# Side-chain swaps in a nanobody against a Streptomyces HicB antitoxin

The target is a HicB family antitoxin from a Streptomyces type II toxin-antitoxin system.

Target sequence: MTIKVSAVVSHESPWWVARCVEAEVSSQGTSEQEALENLKDAVEAYLKAEPILTLDEPPRLEEIEVGS

Starting nanobody (both chains numbered sequentially): QVQLQESGGGLVQAGGSLRLSCAASGRDFSIYLMGWYRQAPGKERELVATITSSGNTNYADSVRGRFTIARDNAKNTVYLQMNSLNPEDTAVYYCNALVRESGPTGFYAYWGQGTQVTVSS

Predicted complex (target, then binder):
């Protein structure tokens, strides 16, 4: 049985960083694909130790304006 | 940043044993979970074993009963005792750690560069 979780990917040179929203787990790689594969494996290991309940809805990405 | 260094790989005959070690180093971190993955040529990387800071363990079915994971929290080191090895255990073994660092909440997963294990018949 598989579940879907959300990942936010950012390029933080020289790394690509992937963050799983539901588990608050991040990982990195030298490419987007590598970061996501490393994240997938890390989240799977985390979930074996700390099961996460399925969210009612997937998280959403929203933009907000901030001053600087 | 946390760095992971594996050691203990090598060549061993079928039926033999090896013990892998992985030490974590860095500044201002604590490790929640450590584990071992492996990847044979042409195959996907697979989870072998994990252990939490409280000692809770999980094993892949293919290694259960033959491999034992242990950790020394004081040394930030994880070990994998591999017994009754067979040629299908041949792979590069990677150390992994889920780390809580200073600052923002959450975990970062770090990976070692791997150590080769070769089991000959």

All structures and binding changes here are computed predictions, not measurements.

## L98F + Y108I

Q: How does L98F + Y108I compare with the starting nanobody, the first reference?

A: It probably underperforms the reference. In CDR3, L98 packs against target helix residues A42 and Y46, and Y108 against target strand residues V17 and S26. The mutant cannot be placed reliably, so the cause is unclear.

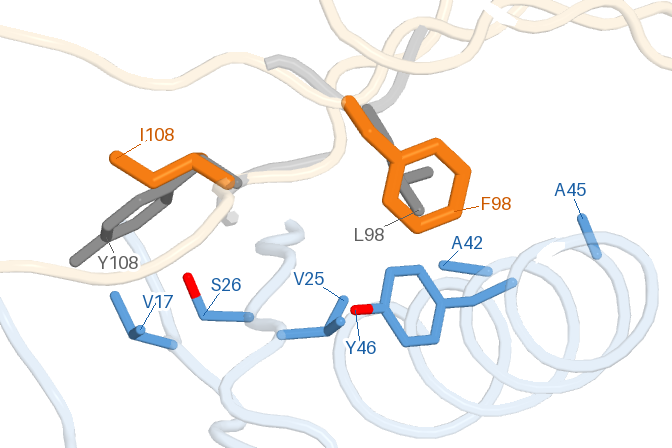
L98F + Y108I near target V17, S26, A42 and Y46, with old side chains gray, new ones orange and target residues blue. Throughout, dashed lines are the polar contacts of just the one model drawn; the text follows the consensus of the predictions, so the two can differ.

## Y32T + L33V + T52I

Q: Does Y32T + L33V + T52I improve recognition of the target?

A: No, predicted recognition worsens sharply. In CDR1, Y32 contacts target Y46, A49 and E50, hydrogen-bonding to E50, while L33 meets target A45. CDR2's T52 only grazes target A49. No dependable pose emerges; the shorter CDR1 side chains may fail to reach.

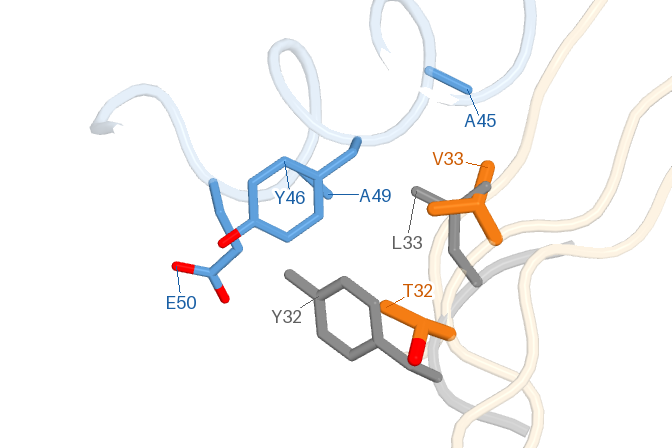
Y32T + L33V near target A45, Y46, A49 and E50.

## Y32F + F107M + A109P

Q: After Y32F + F107M + A109P, how well does the nanobody bind?

A: Probably less well, and its placement is uncertain. The backbone of CDR3's F107 pairs with target E24 and S26, and that of A109 with target S26. Proline lacks an amide hydrogen and could disrupt this pairing. The mutant also loses the hydroxyl that bonds to target E50 and a ring resting on target Y46.

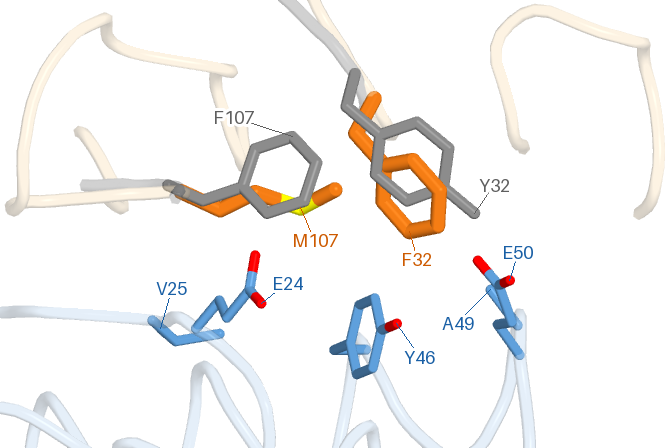
Y32F + F107M near target E24, Y46 and E50.

## T50I + F107L + Y108W

Q: Does T50I + F107L + Y108W make the nanobody less sticky toward the target?

A: No, it is predicted to become stickier. CDR2's T50 only brushes target A45, whereas I50 packs against target A45, K48 and A49. L107 keeps the backbone pairing and adds target V25, and W108 extends to target R19. Broader nonpolar contact plausibly outweighs the lost bond from binder A109 to target S27. This mutant becomes the reference.

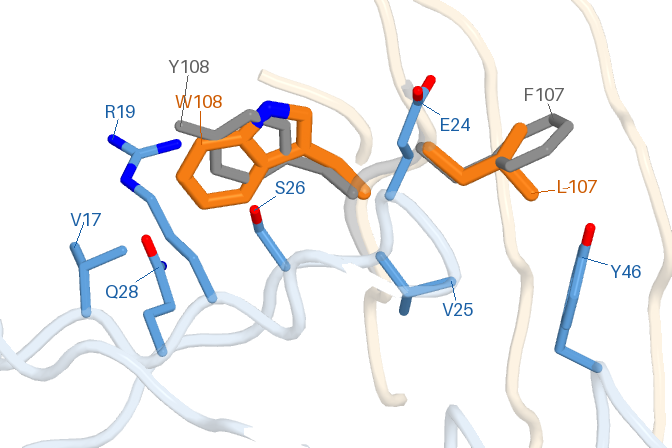
F107L + Y108W near target V17, R19, V25 and S26.

## L33E + L107F

Q: Should L33E + L107F go into affinity maturation?

A: No; it is predicted to undermine binding severely, and yields no trustworthy pose. Phenylalanine already occupies position 107 in the starting design, so suspicion leans toward E33, which puts a charge where leucine meets nonpolar target A45.

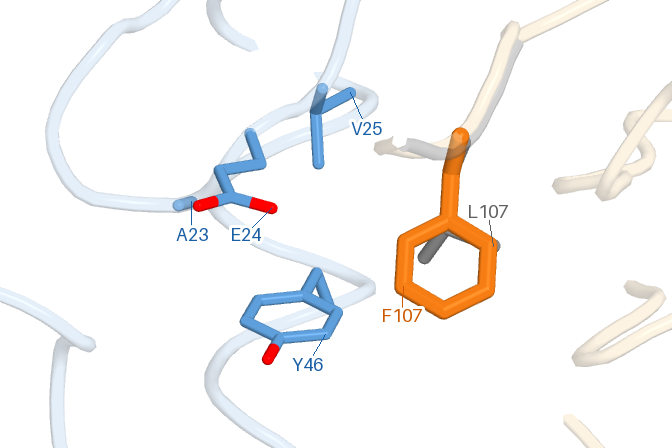
L107F near target E24, V25 and Y46.

## G106R + L107P

Q: Does G106R + L107P improve binding, or is it a liability?

A: It is a major predicted liability, with no settled pose. CDR3's G106 skims target E24, but any attraction arginine offers could be outweighed by proline disrupting position 107's backbone bonds to target E24 and S26.

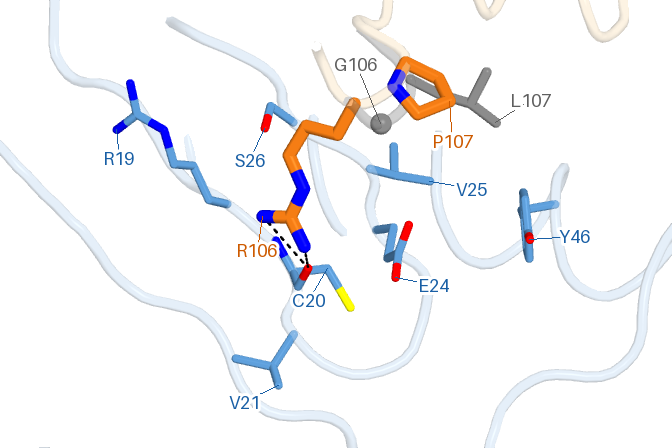
G106R + L107P near target E24, V25 and S26.

## N58Y + L98W + A109F

Q: How does N58Y + L98W + A109F compare with the reference?

A: It probably outperforms it. W98 keeps leucine's contacts, adds target V25 and A45, and hydrogen-bonds to the target A42 backbone. F109 retains its backbone pairing while packing against target S27, N38 and A42. CDR2's Y58 meets target K48, as asparagine does. The rings at 98 and 109 seem to fill space between the target's strand and helix. All three swaps carry forward.

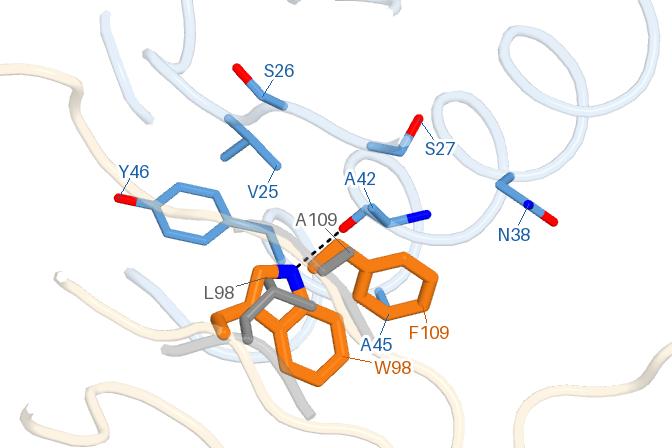
L98W + A109F near target V25, S27, N38, A42 and A45.

## Y58W + W108K + F109Q

Q: Does Y58W + W108K + F109Q improve recognition?

A: No, predicted recognition worsens greatly, and the nanobody sits differently. W58 still meets target K48, but K108 trades target V17 and S26 for Q28, and Q109 holds no stable contact. Polar side chains here apparently fail to anchor CDR3.

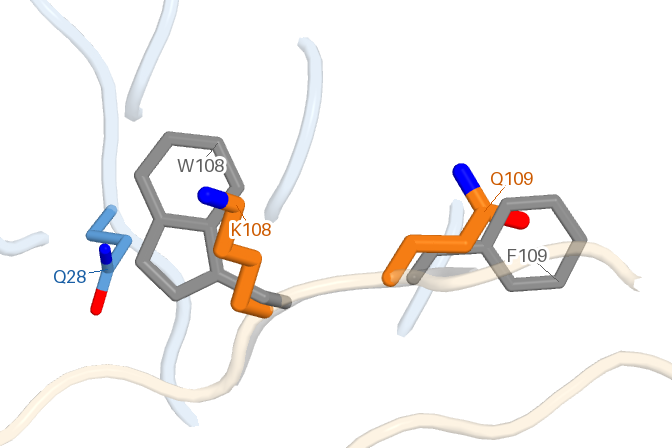
W108K + F109Q near target Q28, with the old binder overlaid on the new pose.

## T52S + G106H

Q: After T52S + G106H, how well does the nanobody bind?

A: Probably less well. H106 gains packing against target E24 and S26 and a hydrogen bond to S26. However, S52 loses threonine's faint touch on target A49 and E50, and binder F109 leaves target N38. These contacts do not clearly explain the decline.

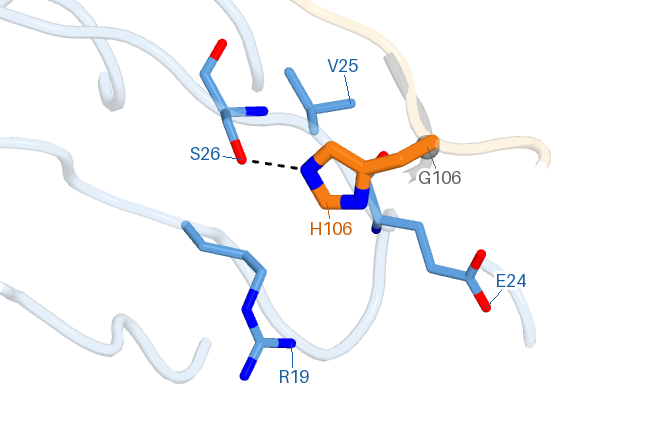
G106H near target E24 and S26.

## L33Y + I50V

Q: Does L33Y + I50V make the nanobody less sticky?

A: Yes, much less sticky, by prediction. Y33 keeps target Y46, trades target A49 for E50 and hydrogen-bonds there, while binder Y32 loses its hold on both Y46 and E50. The new ring may displace its neighbor. V50 keeps target A45 and adds A49, so it looks less suspect.

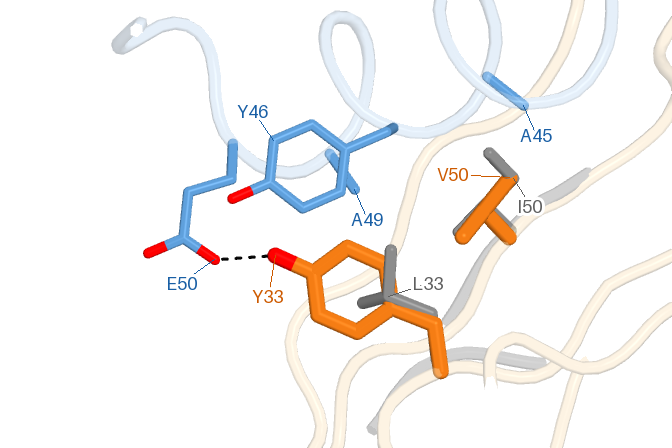
L33Y + I50V near target A45, Y46, A49 and E50.

## Y58D + W98S + W108L

Q: Should Y58D + W98S + W108L go into affinity maturation?

A: No; predicted binding falls steeply, leaving no credible pose. Aspartate could attract target K48, but the mutant removes rings that cover that lysine, the patch around target A42, and target V17. Lost packing is the likely cost.

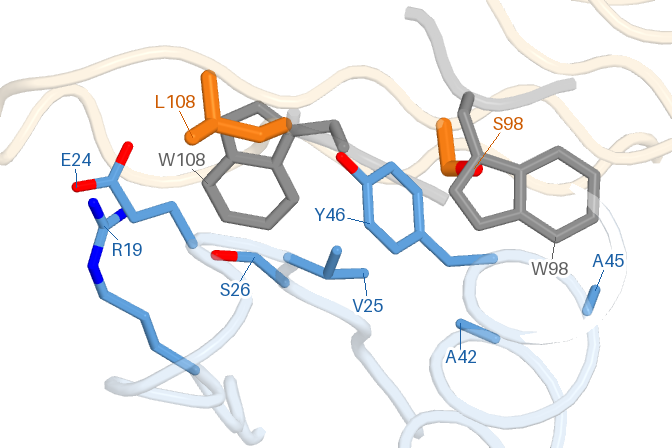
W98S + W108L near target V25, S26, A42 and Y46.

## Y32K + N56K

Q: Does Y32K + N56K improve binding, or is it a liability?

A: It improves predicted binding. Y32 hydrogen-bonds to target E50; K32 bonds to target Y46 instead while still lying against E50. CDR2's position 56 has no lasting contact before or after. Added positive charge may suit this acidic target, though neither lysine forms a salt bridge. This mutant is the new reference.

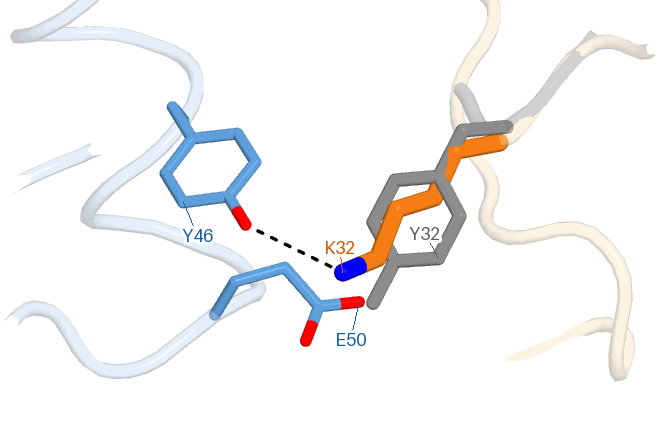
Y32K near target Y46 and E50.

## L33A + L107M + F109I

Q: How does L33A + L107M + F109I compare with the reference?

A: It probably underperforms it by a wide margin, and its pose is unresolved. The swaps alter L33's packing on target Y46 and E50, L107's on V25 and Y46, and F109's on S27 and A42. All remain nonpolar, suggesting that size and shape matter too.

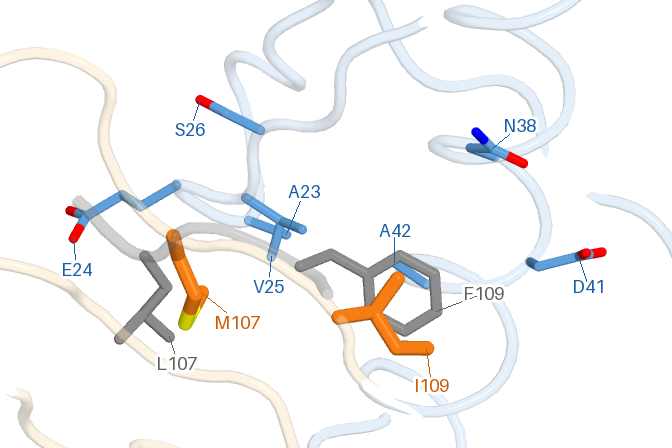
L107M + F109I near target V25, S26 and A42.

## L107F + W108Y + F109A

Q: Does L107F + W108Y + F109A improve recognition?

A: No, predicted recognition is far poorer, with no reliable pose. Restoring these starting residues shrinks the cover over target V17, S27 and A42, and replaces the leucine against target V25. The segment's packing seems important, although the swaps cannot be separated.

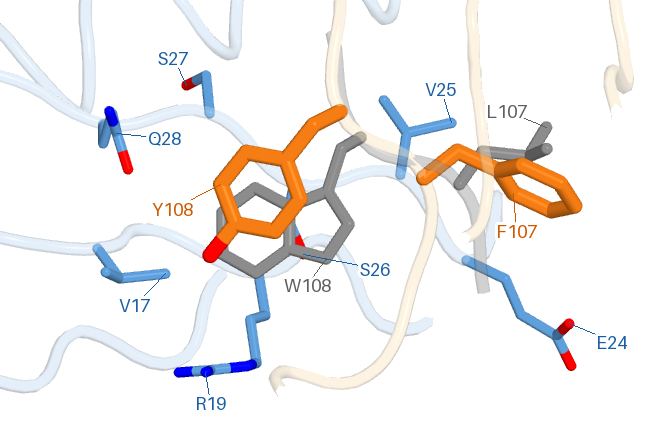
L107F + W108Y near target V17, V25, S26 and S27.

## W98L + L107Y + W108F

Q: After W98L + L107Y + W108F, how well does the nanobody bind?

A: Probably much less well. L98 touches only target Y46, surrendering tryptophan's packing and its bond to target A42. Y107 keeps the backbone pairing but loses target V25, and CDR1 comes off target Y46. F108 retains its strand contacts and adds target Q28, so the losses elsewhere look more telling.

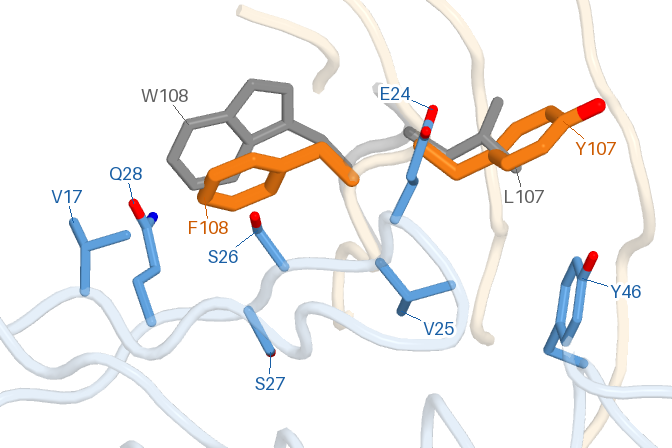
L107Y + W108F near target V17, V25, Q28 and Y46.

## K32Y + Y58N + F109A

Q: Does K32Y + Y58N + F109A make the nanobody less sticky?

A: Yes, it is predicted to be far less sticky. Y32 regains its bond to target E50, and N58 still meets target K48. A109 keeps its backbone bond but loses target S27 and A42, while binder L107 leaves target V25. Backbone pairing alone seems a poor substitute for pairing plus packing.

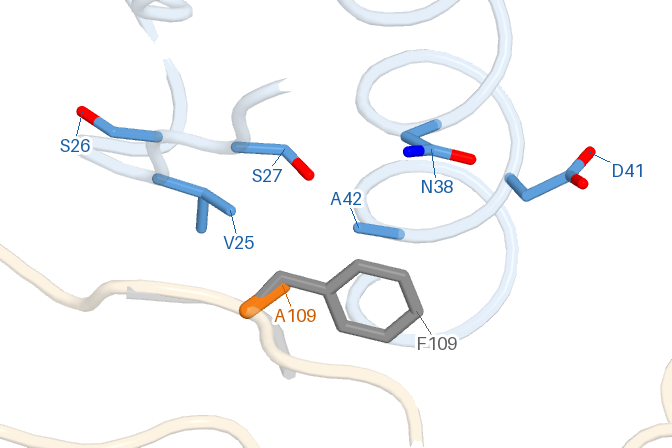
F109A near target S26, S27 and A42.

## L33I + S102P

Q: Should L33I + S102P go into affinity maturation?

A: It is optional; predicted binding is about the same. I33 keeps target Y46 but loses E50, and CDR3's position 102 stays off the interface. Binder K32 loses its bond to target Y46, perhaps offset by binder I50 reaching target K48 and binder K56 reaching target A49. The reference stands.

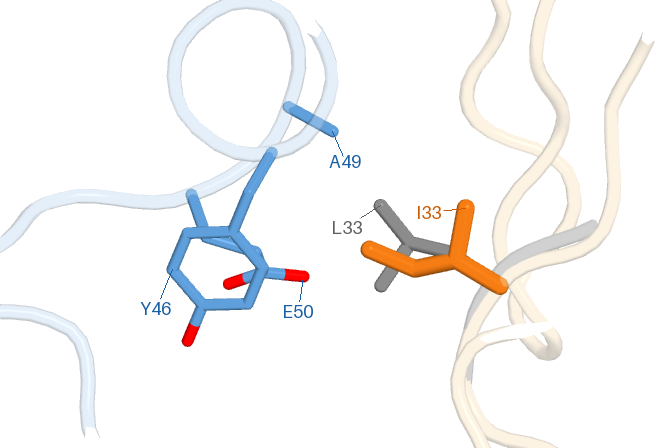
L33I near target Y46, A49 and E50.

## What this target wants

The best design carries Y32K + T50I + N56K + N58Y + L98W + F107L + Y108W + A109F. It has a confidently modelled interface and is predicted to bind far better than the starting nanobody.

Final sequence: QVQLQESGGGLVQAGGSLRLSCAASGRDFSIKLMGWYRQAPGKERELVAIITSSGKTYYADSVRGRFTIARDNAKNTVYLQMNSLNPEDTAVYYCNAWVRESGPTGLWFYWGQGTQVTVSS

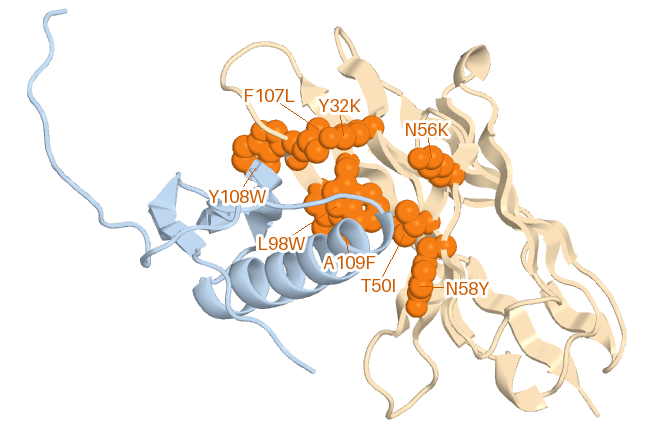
The final complex, with the target pale blue, the binder pale orange and changed side chains as orange spheres.

The predictions favor a CDR3 whose backbone pairs with target E24 and S26 and whose side chains pack broadly: leucine at 107 against target V25 and Y46, tryptophan at 108 over target V17, and large aromatics at 98 and 109 beside target A42.

Along the target helix, they favor binder I50 on A45 and Y58 on K48; at its end, K32 and a leucine or isoleucine at 33 meet target Y46. The unchanged framework contributes too: binder Y37, R45 and W111 engage target D41, R45 through a salt bridge, and binder L47 meets target A45 and K48.

Mutants with proline at 107 or 109, small or polar replacements for the CDR3 rings, or a charged, bulky or smaller residue at 33 fare worse in the predictions. Because every mutant combines swaps, these preferences remain inferences.